# Nanobody variants against a STAS domain-containing protein

The target, a STAS domain-containing protein: MKFKIDTKEKILIVHPEIPRLDVNLSVEFARSITDLPELKDRNLILDMALVPEIDEAGLMAILTVYQQQYDSRQSCAITGLNNTLTGILRESYEDLNITPTLAEAIDIVMMESLERELMEGEEW

The starting nanobody, numbered sequentially along its chain: DVQLVESGGGLVQAGGSLRLSCAASGFTLSRYTLYWGRQAPGKGREWVSDITYKGGGTYYASSVKGRFTISRDNAKNTLYLQMNNLKPEDTALYYCVKIQHDAIPPSYPVWGQGTQVTVSS

Predicted structure:
């Protein structure tokens, strides 16, 4: 599966570059991202702007990756989705980190990361 | 004025249960990640649990996982901590916390006065 990554200190930004995310790519999508060694101990941003077509299986693959981040006590945000796809995801999960811009996605995951560091650190 | 008021503490025997409440005012609780912390006599503060406002769910310190359950009621603007199978080492002042992010300089905690939980053996 073709994608670009941008690795920052606490964030991995993944830009999938495929014409369609559907049932044929859903397992590969989720596995390819979650197996990235760069993702270890990093928050994740999925920038879907270069994936023009996403069906329901594709949306479930996005949710799988999203939830695996929180299962590992890391954050995730999704950007580059249109309003229709955003609405479909929010029917299942009311409080998803879906943002209009990459900058907003970065801000949210960094805020969540800083909160975890503050509350779990030995010094308040 | 942001306020957090804890209640529901008390004296309980080991193996017992308590339900703590944190009444929030001055902000909409559902828009913030909320935390429970505790401080045992003579010890530092310890993170206990949190509940995220977006996308994540609930998280617990390893010492309480499986015994404590965090929840919230957005209509009542109230955070809860259900504590089951309590142990003497759970004896502490329990407090809820939110992190304030709109301040300059950076983020800082806002917490209440706490509610005492004492677990006798």
């Amino acid at each position: 599966m073709k994608f670009k990554i941008d690795t920052k200190e606490k964030i991995l930004i993944v830009h999938p570059e495929i014409p369609r995310l559907d049932v044929n790519l859903s397992v590969e999508f989720a596995r390819s991202i979650t197996d990235l060694p760069e993702l270890k101990d990093r928050n994740l941003i999925l920038d879907m702007a270069l994936v023009p077509e996403i069906d329901e299986a594709g949306l479930m693959a996005i949710l799988t990756v999203y939830q695996q981040q929180y299962d590992s006590r890391q954050s995730c945000a999704i950007t580059g989705l249109n309003n229709t796809l955003t609405g479909i995801l929010r029917e299942s999960y009311e409080d998803l980190n879906i943002t209009p811009t990459l900058a907003e996605a970065i801000d949210i995951v960094m805020m969540e990361s800083l909160e975890r560091e503050l509350m779990e650190g030995e010094e308040w | 004025d942001v306020q957090l008021v804890e209640s529901g503490g008390g004296l309980v025997q080991a193996g017992g249960s308590l339900r703590l409440s944190c009444a929030a005012s001055g902000f909409t609780l559902s828009r913030y990640t909320l935390y429970w912390g505790r401080q045992a006599p003579g010890k530092g503060r310890e993170w206990v649990s949190d509940i995220t406002y977006k996308g994540g769910g609930t998280y617990y310190a390893s010492s309480v996982k499986g015994r404590f359950t965090i929840s919230r009621d957005n209509a009542k603007n109230t955070l809860y901590l259900q504590m089951n199978n309590l142990k003497p080492e759970d004896t502490a002042l329990y407090y809820c916390v939110k992190i304030q992010h709109d301040a300059i300089p950076p983020s800082y905690p806002v917490w209440g006065q706490g509610t005492q939980v004492t677990v006798s053996s």

All structures and effects described here come from computation, and none has been measured by experiment.

## Design 1

What is the predicted effect on binding of changing the nanobody's Thr33 to Tyr and Pro109 to Tyr? Negative, and strongly so. Thr33 in CDR1 only grazes target Glu115, as Pro109 in CDR3 does target Leu118. The variant has no reliably modelled complex. The rings may be too bulky, but neither substitution can be blamed alone. The starting nanobody remains the current lead.

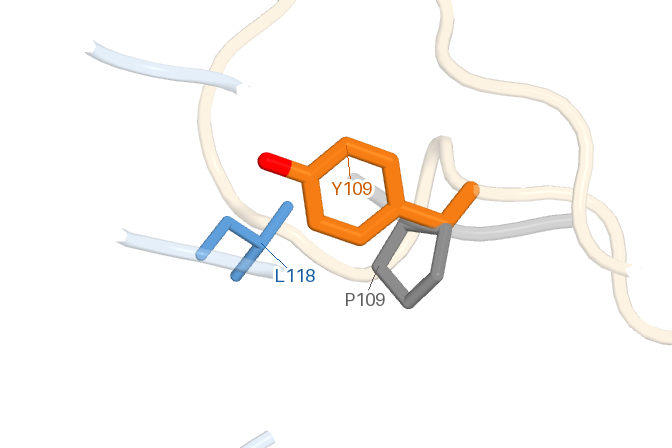
Pro109 to Tyr near target Leu118, overlaid on the starting pose, with the old side chain gray, the new one orange and the target blue. Throughout, dashed lines are the polar contacts of just the one model drawn; the description keeps to bonds found in a majority of the models.

## Design 2

Is the Val97 to Leu variant expected to bind the target worse? Yes, far worse. Val97, at the base of CDR3, rests against target Met119 and Trp124, and with leucine the nanobody cannot be placed with confidence. Both side chains are hydrophobic, which suggests that size and shape matter here.

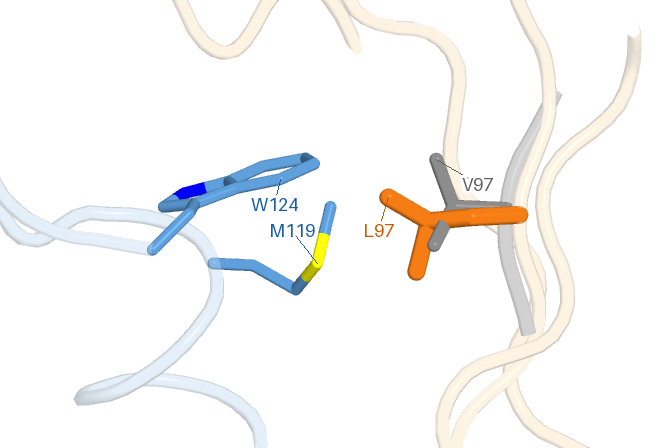
Val97 to Leu, overlaid on the earlier pose beside target Met119 and Trp124.

## Design 3

Are Tyr32 to Ser and Lys54 to Phe bad news for binding? Yes, predicted binding suffers badly. Tyr32 in CDR1 has no lasting contact with the target, while Lys54 in CDR2 lies against target Asp95 and Asn97. No dependable pose emerges for the variant. Phenylalanine may suit those polar neighbours poorly, or Tyr32 may be supporting its own loop.

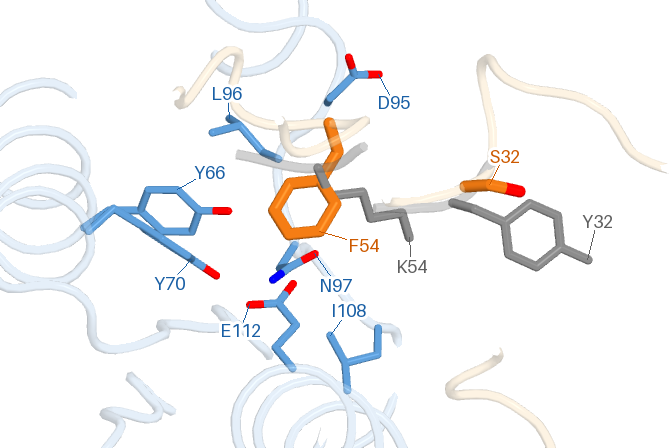
Lys54 to Phe and Tyr32 to Ser, overlaid on the earlier pose, with target residues including Asp95, Asn97 and Glu112.

## Design 4

What is the computed effect of Gln100 to Asn on binding? Strongly negative. Gln100 in CDR3 makes no consistent contact with the target, yet shortening it by one methylene leaves the binding pose uncertain. The contacts do not explain this result.

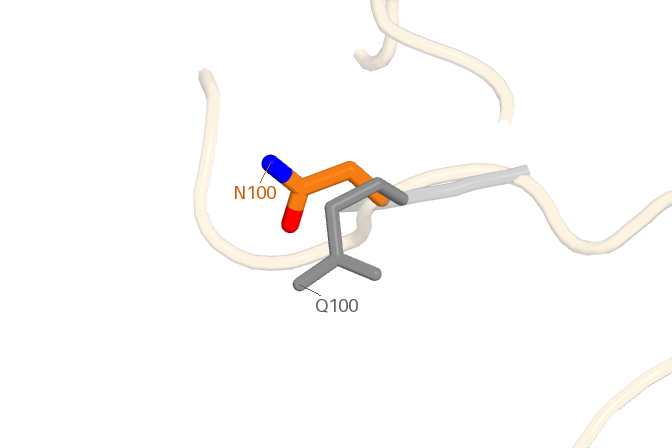
Gln100 to Asn, with no target residue close enough to draw.

## Design 5

Is the Val97 to Glu variant predicted to bind worse? Yes, much worse. The substitution puts a carboxylate where valine meets target Met119 and Trp124, and the complex can no longer be modelled reliably. Burying a charge is probably costly, but since leucine also fares badly, the extra length may be a problem in itself.

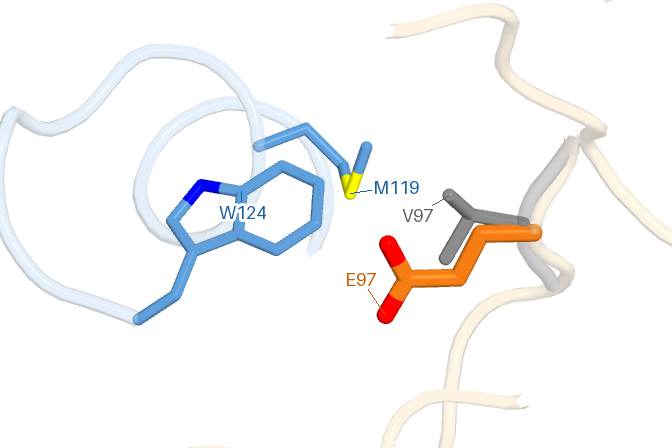
Val97 to Glu, overlaid on the earlier pose beside target Met119 and Trp124.

## Design 6

Is Ser107 to Pro bad news for binding? No, good news: predicted binding rises. Ser107 in CDR3 has no steady partner on the target, and proline only brushes target Leu118. Elsewhere, nanobody Lys54 gains a hydrogen bond to target Asn97 and a salt bridge with target Glu112. Proline restricts the backbone, so it may hold CDR3 in a shape that seats the whole nanobody better. This design becomes the current lead.

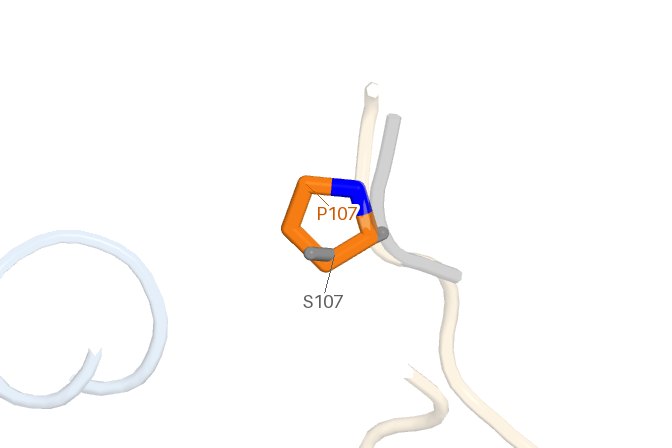
Ser107 to Pro, with no target residue near enough to be shown.

## Design 7

What is the expected effect of Asp50 to Ser on binding? Negative, by a wide margin. Asp50 in CDR2 forms a salt bridge with target Arg73. Serine is polar but uncharged and cannot replace that pairing, and the variant has no convincing pose. The salt bridge is therefore a likely anchor.

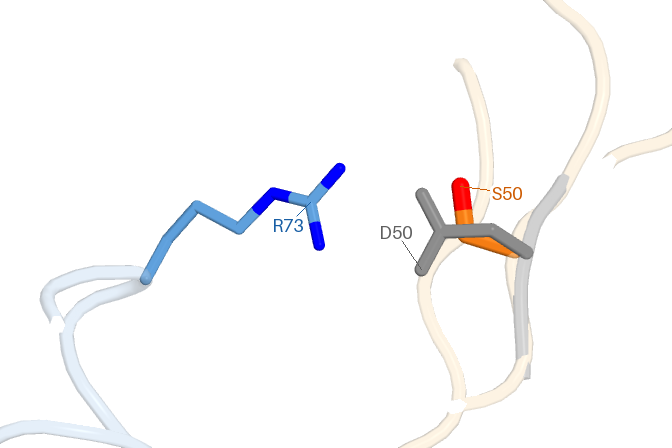
Asp50 to Ser, overlaid on the earlier pose beside target Arg73.

## Design 8

Is the variant with Tyr53 to Thr and Pro109 to Phe going to bind worse? Yes, far worse in the prediction. Tyr53 in CDR2 lightly touches target Asp95, and Pro109 skims target Leu118 and Trp124. With both replaced, the nanobody's placement is unreliable. Such faint contacts hardly explain the size of the loss, and either substitution could be responsible.

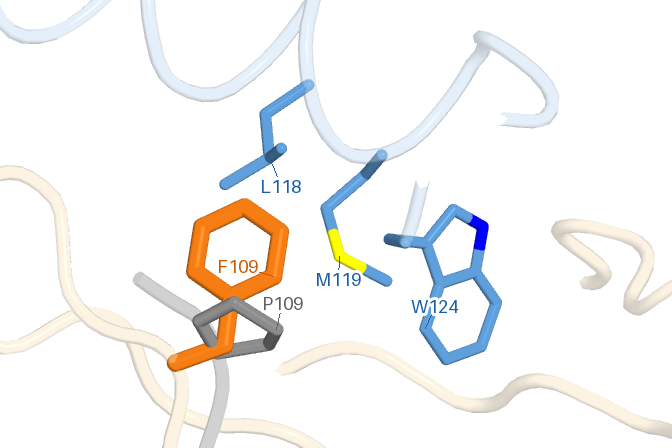
Pro109 to Phe, overlaid on the earlier pose near target Leu118, Met119 and Trp124.

## Design 9

Does Ile99 to Arg spell trouble for binding? Yes, modelled binding suffers greatly. Ile99 in CDR3 nestles against target Glu115, Leu118 and Met119. Arginine might seem a natural partner for the glutamate, but the variant yields no trustworthy complex. A long, charged side chain probably fits poorly against the leucine and methionine.

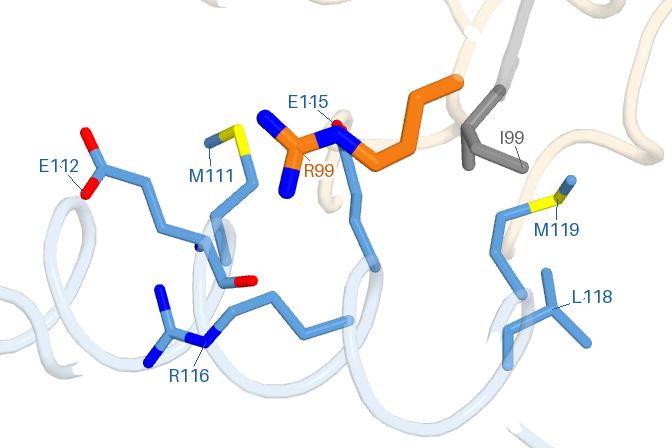
Ile99 to Arg, overlaid on the earlier pose, with target residues including Glu115, Leu118 and Met119.

## Design 10

What is the predicted effect of Lys54 to Asn on binding? Strongly positive. In the current lead, lysine lies against target Asp95, hydrogen bonds to target Asn97 and forms a salt bridge with target Glu112. Asparagine instead hydrogen bonds to target Tyr70 and Glu112, rests against Tyr70 and Asn97, and uses its backbone to hydrogen bond to target Tyr66.

Next door, nanobody Tyr53 gains hydrogen bonds to target Asn97 and Glu112 and contact with target Met111. The shorter amide seems to let CDR2 settle into a polar network worth more than the lost salt bridge. This design, carrying Pro107 and Asn54, becomes the current lead.

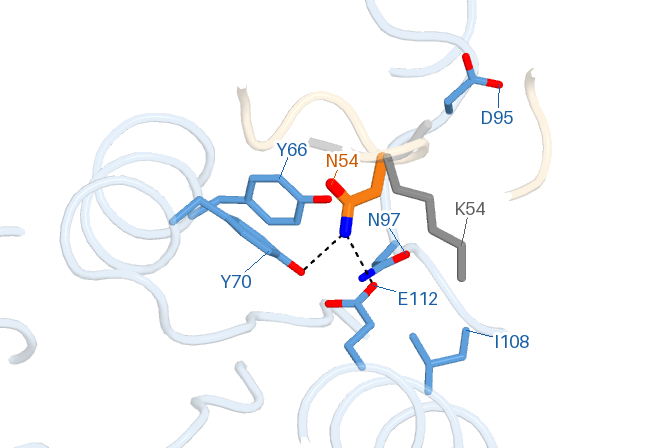
Lys54 to Asn among target Tyr66, Tyr70, Asp95, Asn97, Ile108 and Glu112.

## Design 11

Is the variant with Leu34 to Met and Ile99 to Val expected to bind worse? No, better. Neither leucine nor methionine at CDR1 position 34 keeps contact with the target. In the current lead Ile99 meets target Glu115 and Met119, and valine retains these while also reaching target Leu118. The smaller side chain may fit the helix more snugly, although Met34 could contribute indirectly. Both substitutions pass into the current lead.

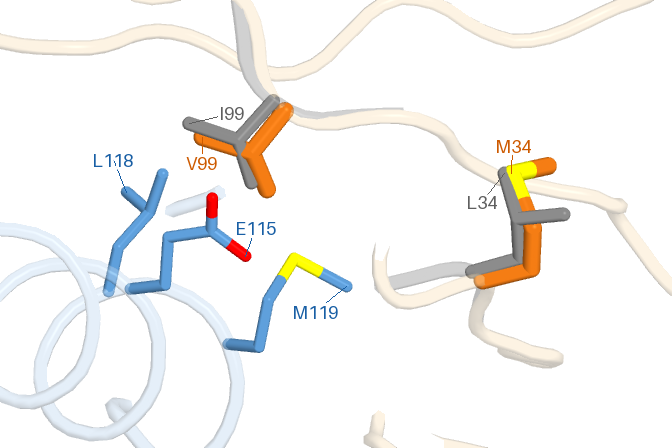
Ile99 to Val and Leu34 to Met, with target Glu115, Leu118 and Met119.

## Design 12

Are Tyr35 to Asn and Pro109 to Met bad news for binding? Yes, predicted binding suffers. Tyr35 in CDR1 hydrogen bonds to target Glu115 and leans on target Met119, while asparagine keeps only the Met119 contact. Met109 adds target Leu118 and Met119 to proline's contact with target Trp124, but nanobody Trp47 loses touch with target Glu120. The lost interactions may outweigh the added packing, though the substitutions are not tested separately.

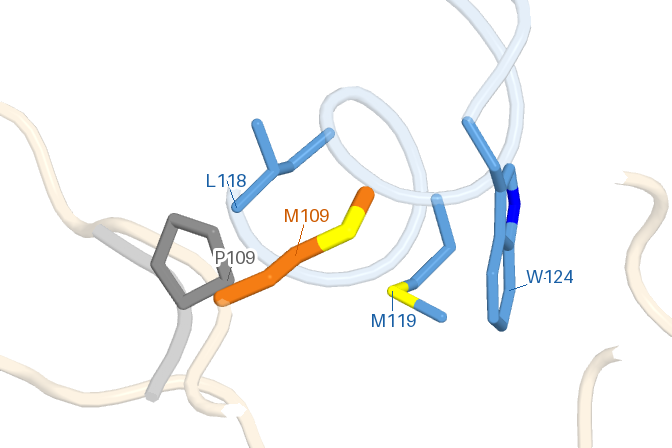
Pro109 to Met beside target Leu118, Met119 and Trp124.

## Design 13

What is the computed effect on binding of Asn54 to Gly together with His101 to Phe? Sharply negative. Glycine keeps the backbone hydrogen bond to target Tyr66 but gives up the side-chain bonds to target Tyr70 and Glu112. In CDR3, Phe101 still lies against target Met111 and Glu115 and adds target Leu114, yet cannot make histidine's hydrogen bond to Glu115.

Other contacts shift too. Target Glu115 hydrogen bonds to nanobody Thr33 in place of Tyr35. Nanobody Tyr35 and Trp47 gain contact with target Trp124, while Trp47 leaves target Glu120 and nanobody Arg45 loses its bond to the Trp124 backbone. The loss of polar contacts is a plausible cause, at either substituted position or both.

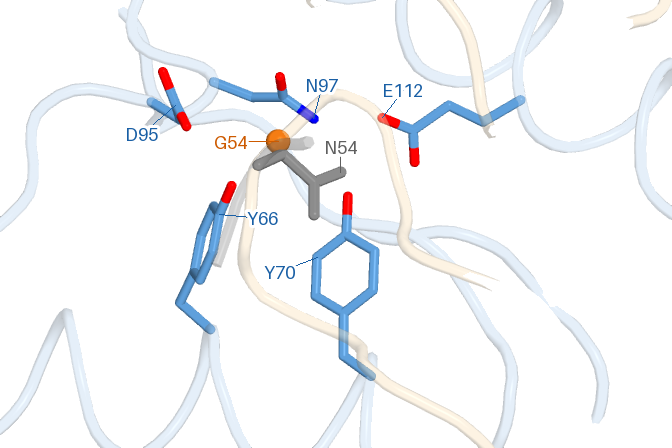
Asn54 to Gly with target Tyr66, Tyr70, Asp95, Asn97 and Glu112.

## Design 14

Is the variant with Tyr53 to Phe and Tyr59 to Thr predicted to bind worse? Yes, far worse. In CDR2, Tyr53 hydrogen bonds to target Asn97 and Glu112, while Tyr59 bonds to the backbone of target Tyr70 and lies against target Tyr70 and Arg73. The variant has no reliable pose. Phenylalanine lacks tyrosine's hydroxyl and threonine lacks its ring and reach, so either could be the cause.

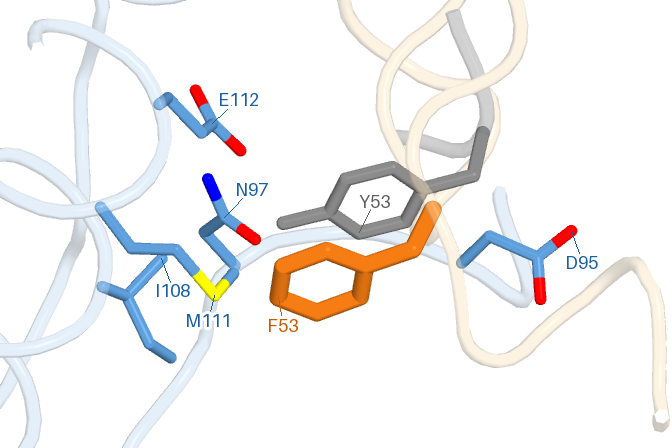
Tyr53 to Phe with target Asp95, Asn97, Ile108, Met111 and Glu112.

## Design 15

Are Thr33 to Met and Asn54 to Trp bad news for binding? Yes, predicted binding falls steeply. Where Thr33 grazes target Glu115, methionine rests on target Glu112. Trp54 lies against target Tyr66 and Tyr70 but makes none of asparagine's hydrogen bonds. Nanobody Trp47 gains contact with target Trp124, while nanobody Arg45 loses its bond to that residue's backbone. Bulk seems a poor trade for the polar network, though Met33 may share the blame.

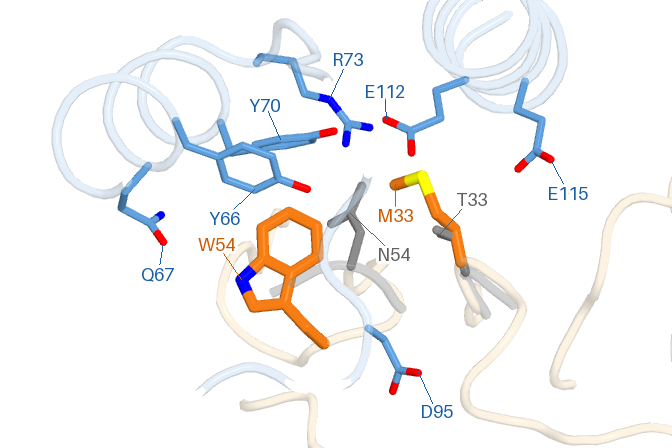
Asn54 to Trp and Thr33 to Met, with target residues including Tyr66, Tyr70, Glu112 and Glu115.

## What the predictions favor

Design 11 is the best overall and is predicted to bind far better than the start. It carries Leu34 to Met, Lys54 to Asn, Ile99 to Val and Ser107 to Pro.

Its sequence: DVQLVESGGGLVQAGGSLRLSCAASGFTLSRYTMYWGRQAPGKGREWVSDITYNGGGTYYASSVKGRFTISRDNAKNTLYLQMNNLKPEDTALYYCVKVQHDAIPPPYPVWGQGTQVTVSS

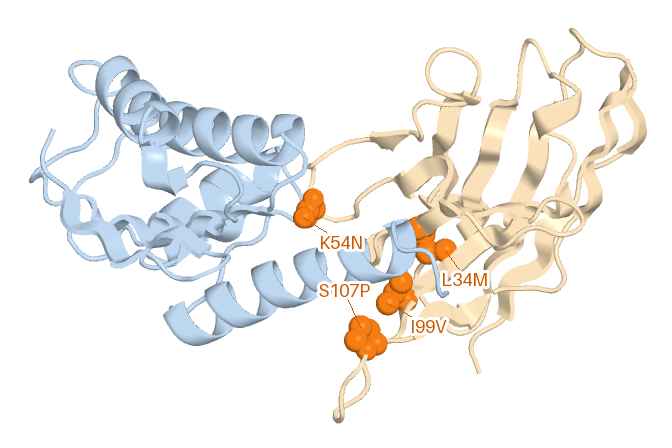
The final complex, with the target pale blue, the nanobody pale orange and the side chains that differ from the start as orange spheres.

In CDR2, the predictions favor well-matched polar groups: Asp50 opposite target Arg73, and a compact Asn54 bonding to target Tyr66, Tyr70 and Glu112. Nanobody Tyr53 and Tyr59 extend this network, while nanobody Tyr35 and His101 supply hydrogen bonds to target Glu115.

Against target Leu118, Met119 and Trp124, they favor compact, beta-branched hydrophobic side chains, with valine at nanobody position 97 and valine or isoleucine at 99. The nanobody's Pro109 and framework Arg45, Trp47 and Trp111 surround this patch. Its Pro107 and Gln100 are also preferred, despite little direct contact.

The predictions argue against longer or charged side chains at 97, arginine at 99 and removing the charge at 50. Designs with larger residues at 33 or 109, aromatics or glycine at 54, or lost hydrogen bonds at 35, 53, 59 or 101 also rank lower, although that evidence comes only from paired substitutions.